User: The target is the bacterial phosphocarrier protein HPr.

Target sequence: MDVVQNLKIMNKLGLHARAAAKIVELANSHRSKLYLKKDGHEVDGDSILSILTLACPRGSEVQARIVGEDSEQFMLALQDLFERRFGEHQ

Starting binder sequence: SEEEEEEVEGMSEEEKEEFREENADEVEEDEKELLEDMEEQAPKLSSKQLMRRFDRNLRKLIKKYGRYFDVLFSESFPQRFIDFLQSR

Modelled complex:
Amino acid sequence: MDVVQNLKIMNKLGLHARAAAKIVELANSHRSKLYLKKDGHEVDGDSILSILTLACPRGSEVQARIVGEDSEQFMLALQDLFERRFGEHQ
Amino acid sequence: SEEEEEEVEGMSEEEKEEFREENADEVEEDEKELLEDMEEQAPKLSSKQLMRRFDRNLRKLIKKYGRYFDVLFSESFPQRFIDFLQSR
């Protein structure tokens, strides 16, 4: 089952190395496959380096596409991670 | 942890620079070791294998330094490796 959502980057540093690592950690805890897309460029969400190639500063929007049996639970967790600014306070 | 994240985000620019100076040798050594490993492996591995190896090594550094990673490591550090991969 595919779920698709646009997510906004709200943290000061954007999708930098530690933010990307948290996305990958979340992806590794779910069975579904995550893809992230920006400006027509889509990457696998299970690779820090791949996520970094999207170059997403604060204020960017990225489209998340999650494919698999737990895709709804994964999307909810991913939305929460973005809303919490990856645990950053800015 | 949340408390550690607050500590880092509350640092002044002077505090950050002092902390970088205090840790400069260890950080430089860690960066050098990672990049040298990647250069050594480059002729032996595919780009996909190199990316997975870099991701693994980067996660180790992120785990080692925690939230201080953002203060101690240049935002361009992963970009230098991306550039390296694209140049091969």

Reply: All structures and binding changes here are computed predictions, with none confirmed by measurement.

User: What does the swap F81I do to the binder?

Reply: F81, in binder helix 5, rests against target L49. With isoleucine there, predicted binding is stronger, and this mutant becomes the working design. I81 still meets L49, while binder L58, I62 and I82 gain contact with target L49, A21 and L52, respectively. Some contacts fade, including that of binder F54 with target L49. The smaller side chain may let its neighbors settle closer around this hydrophobic patch.

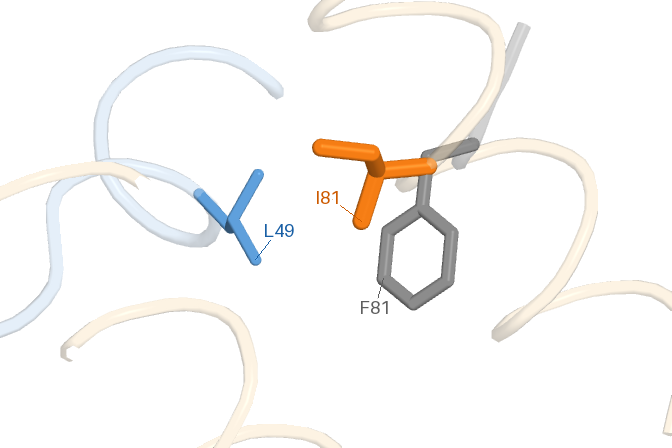
F81I beside target L49, with the old side chain in gray, the new one in orange and the target residue in blue. Throughout, dashed lines are the polar contacts of just the one model drawn; the text goes by what most predictions agree on, which may be fewer bonds.

User: What about E6R/I62M?

Reply: Binder E6, in helix 1, lies against target H89, and I62, in helix 3, covers target A17 and A21. The pair is predicted to impair binding and is dropped. R6 only grazes H89, and binder E9 loses a hydrogen bond to that histidine, while M62 keeps both alanines and adds target R18. The charge reversal or the more flexible methionine could be responsible.

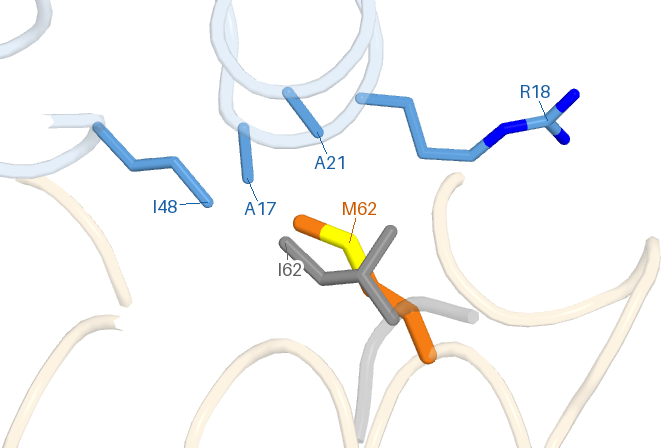
I62M with target A17, R18, A21 and I48.

User: How does E9D/I82R fare?

Reply: Binder E9, in helix 1, hydrogen-bonds to the side chain and backbone of target H89, and I82, in helix 5, sits on target L49 and L52. This mutant is expected to be a far weaker binder, so the working design stands. The complex cannot be modelled reliably, leaving the new contacts unknown. Placing a charge against leucines is a plausible cause, though the pair does not isolate it.

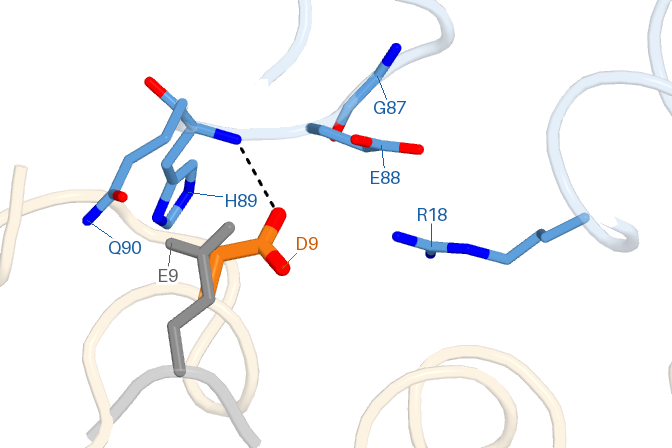
E9D with target R18, G87, E88, H89 and Q90.

User: And R67P?

Reply: R67, at the start of binder helix 4, only brushes target R18. The swap is computed to be favorable and joins the working design. P67 lies against R18, and binder I82 gains contact with target T53. Proline is often tolerated in the first turn of a helix, and here it probably also helps by removing a positive charge near the target's arginine.

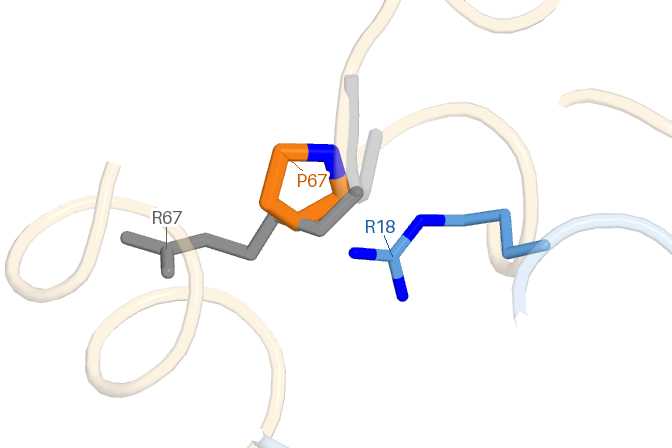
R67P beside target R18.

User: What happens with D70N?

Reply: Binder D70, in helix 4, forms a salt bridge with target R18, hydrogen-bonds to target H16 and touches target L13, though it also lies near the target's negative E88. Predicted binding is weaker with asparagine, so D70 stays. N70 makes only glancing contact with L13, H16 and R18. Since the side chains are similar in size, the loss of charge is the likely cause.

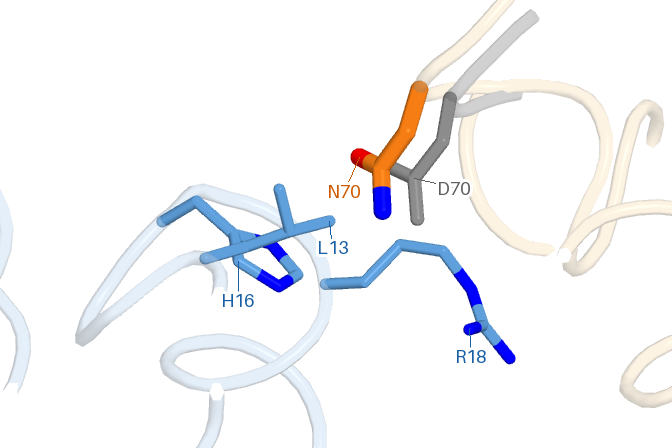
D70N among target L13, H16 and R18.

User: What does D70E/S74D do?

Reply: Binder D70 holds target H16 and R18, whereas S74, in a binder loop, has no lasting contact with the target. The combination is computed to be unfavorable and is set aside. E70 touches H16 and R18 and hydrogen-bonds to the R18 backbone, but the salt bridge and the H16 hydrogen bond are gone. D74 also finds no steady partner, so suspicion falls on position 70.

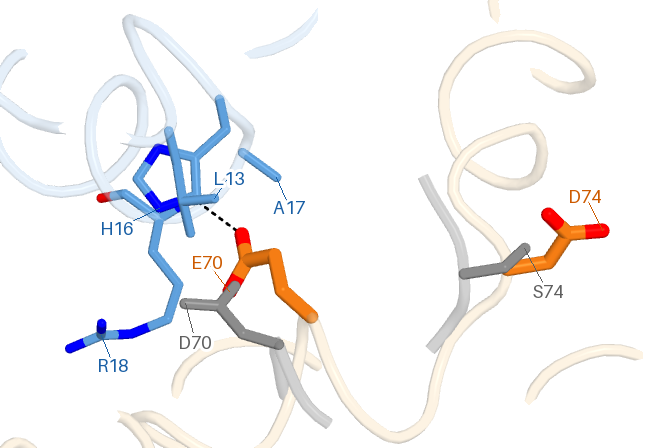
D70E/S74D with target L13, H16, A17 and R18.

User: And D70E alone?

Reply: This replaces the same aspartate beside target L13, H16 and R18, leaving binder S74 intact. It too is predicted to impair binding, and the working design keeps D70. E70 bonds to the backbone of target A17 and R18, again giving up the salt bridge, the H16 hydrogen bond and the L13 contact. Negative charge alone seems insufficient: the site appears to need it at aspartate's shorter reach.

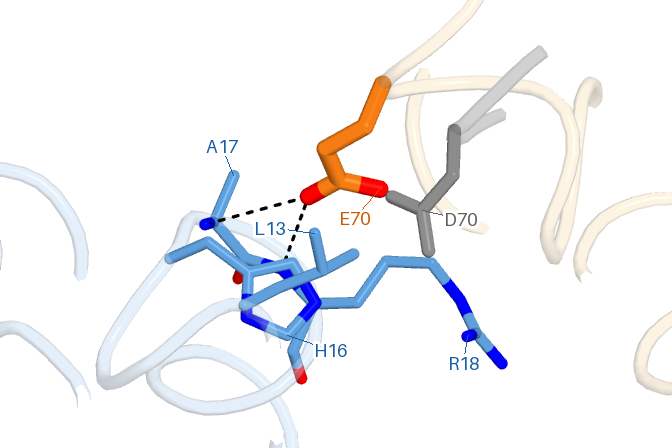
D70E with target L13, H16, A17 and R18.

User: How about F54M?

Reply: In the working design, F54 of helix 3 only skims target L49. The methionine mutant is expected to be a stronger binder and is carried forward. M54 also just skims L49, and the gain elsewhere is between binder E5 and target H89. These contacts do not explain the result well. Removing the bulky ring may ease packing within the binder.

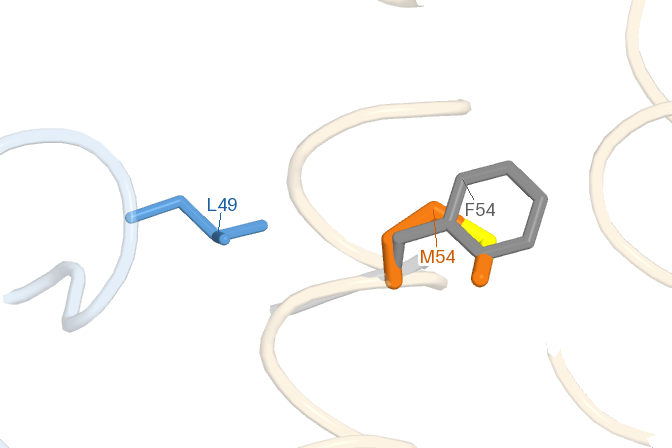
F54M near target L49.

User: What comes of R59L/I62Y?

Reply: Both sit in binder helix 3, R59 against target I48 and I62 against target A17, R18 and A21. Predicted binding is far weaker, and neither swap is kept. L59 still meets I48, while Y62 loses A17 and reaches target E25. Binder E5 also shifts from target E88 and H89 to K22. Tyrosine may be too large for the spot over the alanines, but its effect cannot be separated from that of R59L.

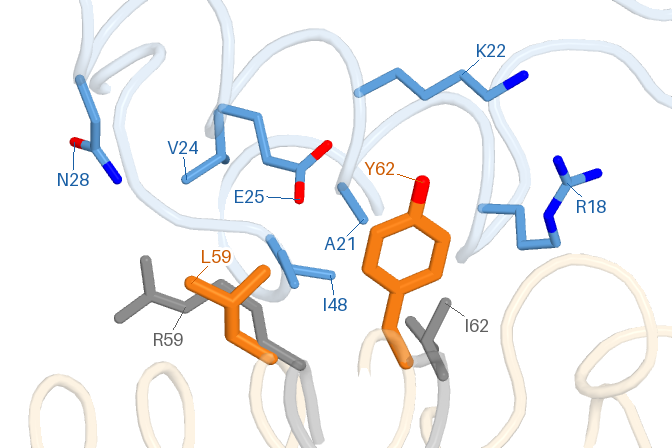
R59L/I62Y with target residues including R18, A21, E25 and I48.

User: What about E31Q?

Reply: E31, in binder helix 2, makes no sustained contact with the target. Predicted binding is about the same, and the working design keeps E31. Q31 is equally uninvolved, which probably explains the result. Binder E5 again moves toward target K22, so that shift alone seems to matter little.

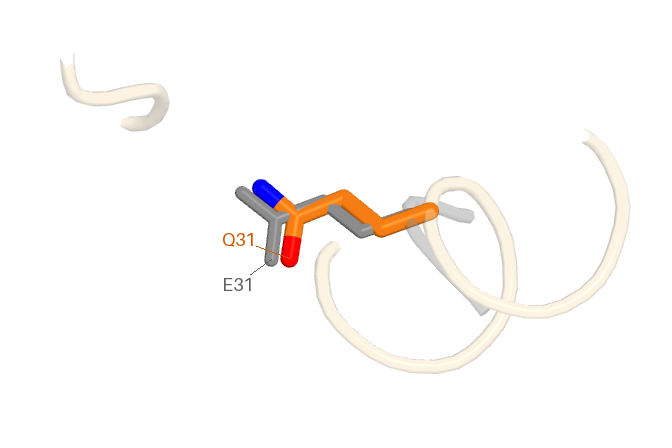
E31Q, with no target residue close enough to be drawn.

User: How does M51L/R59D turn out?

Reply: In binder helix 3, M51 lightly touches target S47, L49 and S50, and R59 leans on target I48. Together the swaps are predicted to improve binding, and both enter the working design. L51 settles against L49, and D59 keeps the I48 contact. Binder F69 gains target A17, and binder E5 leaves target E88 and H89 for a salt bridge with K22. Snugger leucine packing or a more suitable charge could be the reason, and neither swap can take sole credit.

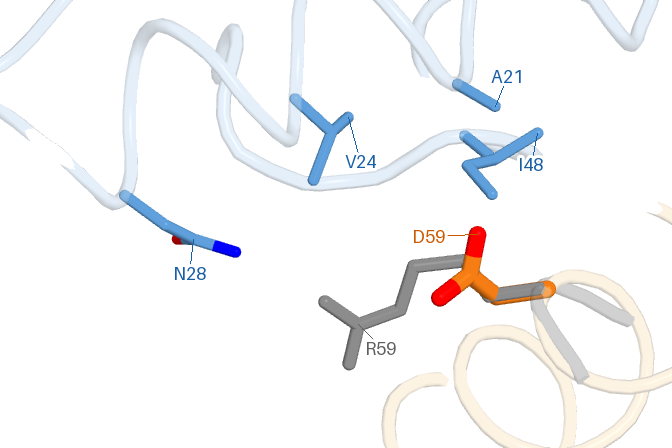
R59D with target A21, V24, N28 and I48.

User: What is the effect of E5Q?

Reply: Binder E5, in helix 1, now forms salt bridges with target R18 and K22. The swap is computed to be neutral and is not adopted. Q5 hydrogen-bonds to R18 and rests against target E88 and H89. These contacts may offset the lost bridges, or the bridges may be worth little, as is common for those exposed to water.

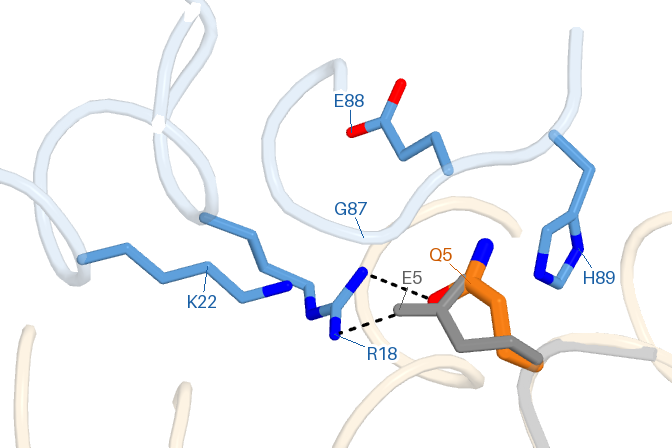
E5Q with target R18, K22, G87, E88 and H89.

User: And V71I/Q86K?

Reply: V71, in binder helix 4, has no stable target contact, and Q86, in helix 5, just reaches target T53. Predicted binding is essentially unchanged, so the working design stays as it is. Neither I71 nor K86 engages the target steadily, suggesting that both lie outside the important part of the interface.

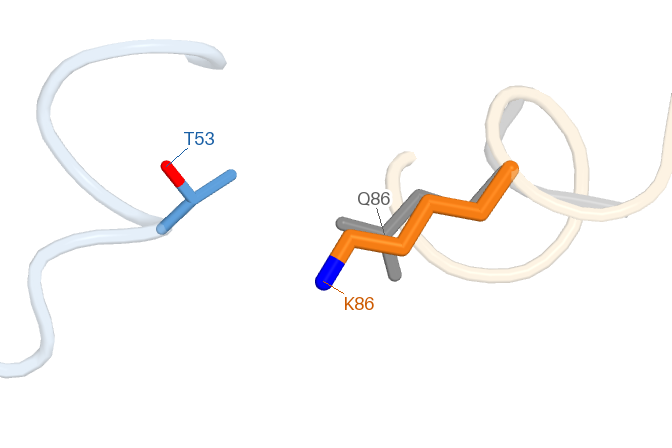
Q86K near target T53.

User: What does M54G do?

Reply: Binder M54 has only marginal contact with target L49. The glycine mutant is expected to bind about equally well, and M54 is retained. G54 remains at the fringe of L49. Since the side chain can go without a predicted cost, the earlier gain from F54M probably reflects losing phenylalanine more than adding methionine.

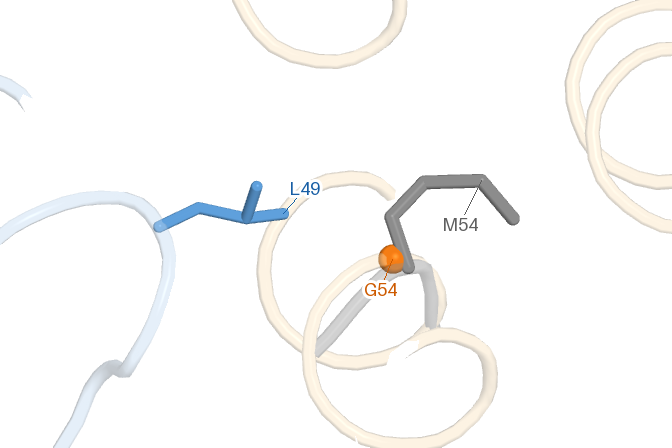
M54G near target L49.

User: And M54E?

Reply: The same binder methionine, at the edge of target L49, now gives way to a charged residue. Computed binding hardly moves, and the swap is left out. E54 only grazes L49, while binder E5 trades its bridge with target K22 for contact with target E88. Methionine, glycine and glutamate all serve, which fits the idea that the aromatic ring is the hindrance.

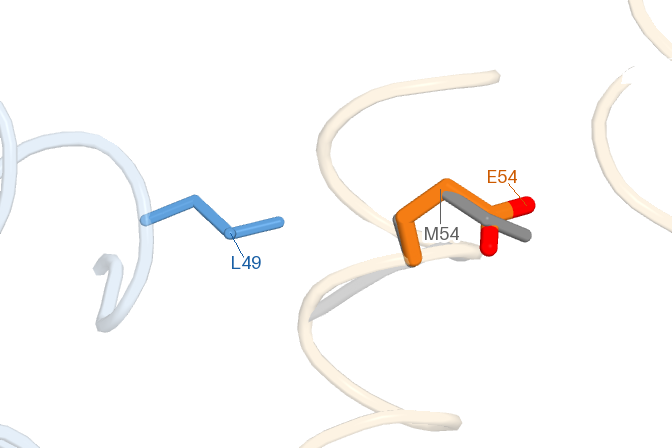
M54E near target L49.

User: What happens with E2A?

Reply: E2, early in binder helix 1, hydrogen-bonds to target H89. The swap is predicted to leave binding much as it is, and E2 stays. A2 loses the bond and scarcely reaches H89. That histidine lies in a loop at the end of the target chain, where mobility may make a hydrogen bond worth little.

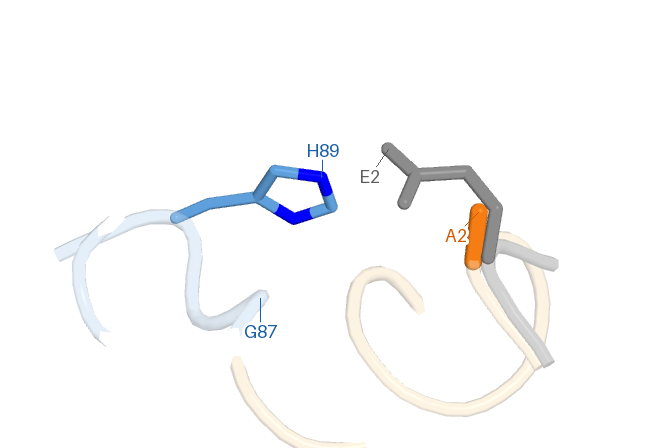
E2A with target G87 and H89.

User: How does E9D fare by itself?

Reply: Binder E9 lies against target H89, bonding to its side chain and backbone. Shortening it is computed to make little difference, so the working design keeps E9. D9 still touches H89 and hydrogen-bonds to target Q90 instead. This points to I82R as the likely source of the large predicted loss in E9D/I82R, although the working design has changed in between.

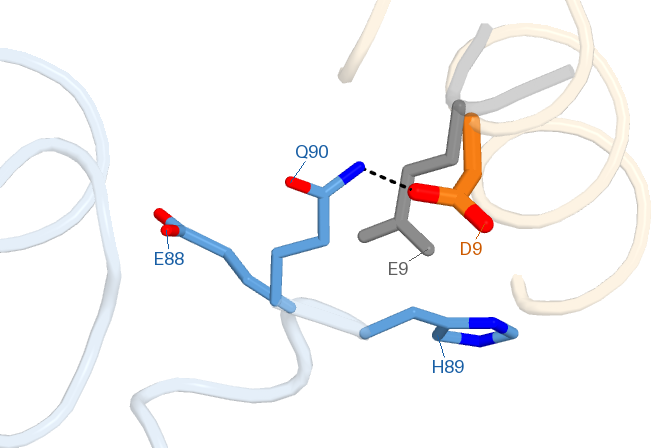
E9D with target E88, H89 and Q90.

User: What about P78L?

Reply: P78, in binder helix 5, makes faint contact with target A17, L49 and L52. Predicted binding stays level, and the swap is not taken up. L78 merely brushes A17, so the larger side chain apparently adds no useful packing against the target's leucines.

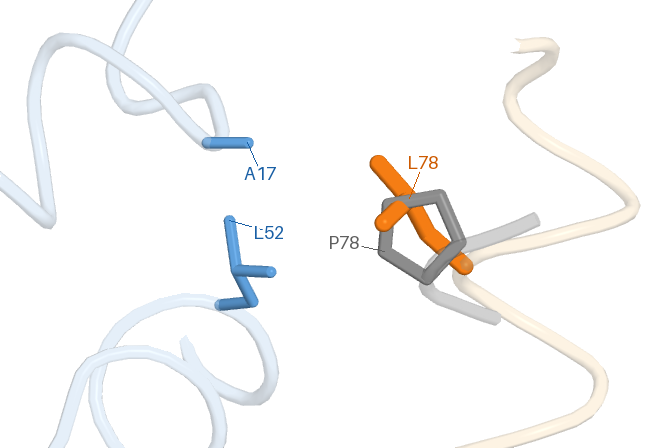
P78L with target A17 and L52.

User: And E2Y?

Reply: This replaces the binder glutamate whose hydrogen bond goes to target H89. The mutant is expected to be a comparable binder, and E2 remains. Y2 hardly touches H89. With glutamate, alanine and tyrosine faring alike, position 2 seems to contribute little.

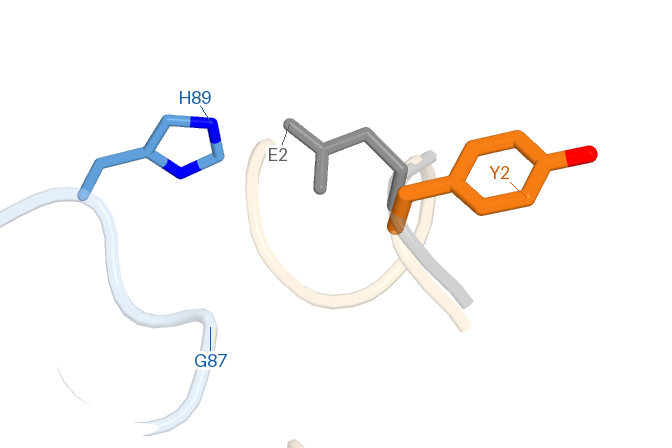
E2Y with target G87 and H89.

User: Which design is best overall?

Reply: It is the working design carrying M51L/F54M/R59D/R67P/F81I. Its predicted binding is far stronger than that of the start, and its interface is modelled with confidence.

Final binder sequence: SEEEEEEVEGMSEEEKEEFREENADEVEEDEKELLEDMEEQAPKLSSKQLLRRMDRNLDKLIKKYGPYFDVLFSESFPQRIIDFLQSR

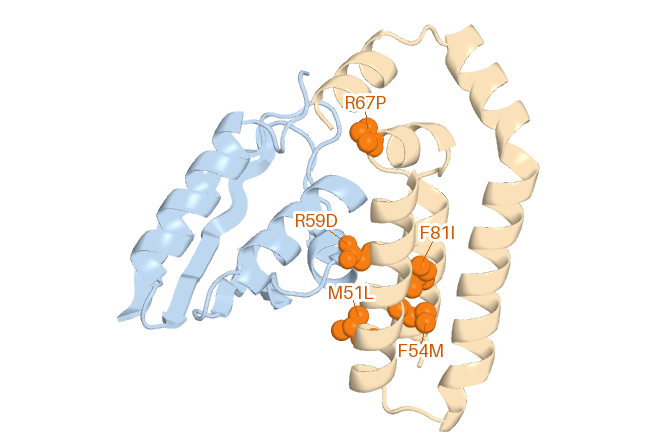
The whole final complex, with the target in pale blue, the binder in pale orange and the side chains that differ from the start as orange spheres.

User: What does this target want from a binder?

Reply: The predictions favor medium-sized aliphatic side chains around target L49 and L52, supplied by binder L51, L58, I81 and I82, with isoleucine preferred to phenylalanine at 81. Alongside, binder D55 hydrogen-bonds to target S47 and the backbone of I48 and L49, though no mutant tests it. Binder D59 rests on target I48, and the evidence supports it and L51 only as a pair.

Around target H16 and R18, the predictions favor aspartate at binder position 70, where both charge and length appear to matter, and proline over arginine at 67. Binder I62 and F69 cover the neighboring surface formed by target A17, R18 and A21.

They argue against asparagine or glutamate at binder position 70 and phenylalanine at 54. Arginine at 82 and methionine or tyrosine at 62 also look best avoided, though that evidence comes from paired swaps. Binder positions 2, 5, 9, 31, 71, 78 and 86 tolerate the swaps tried, so predicted binding seems to depend mainly on the hydrophobic patch and a precisely placed aspartate.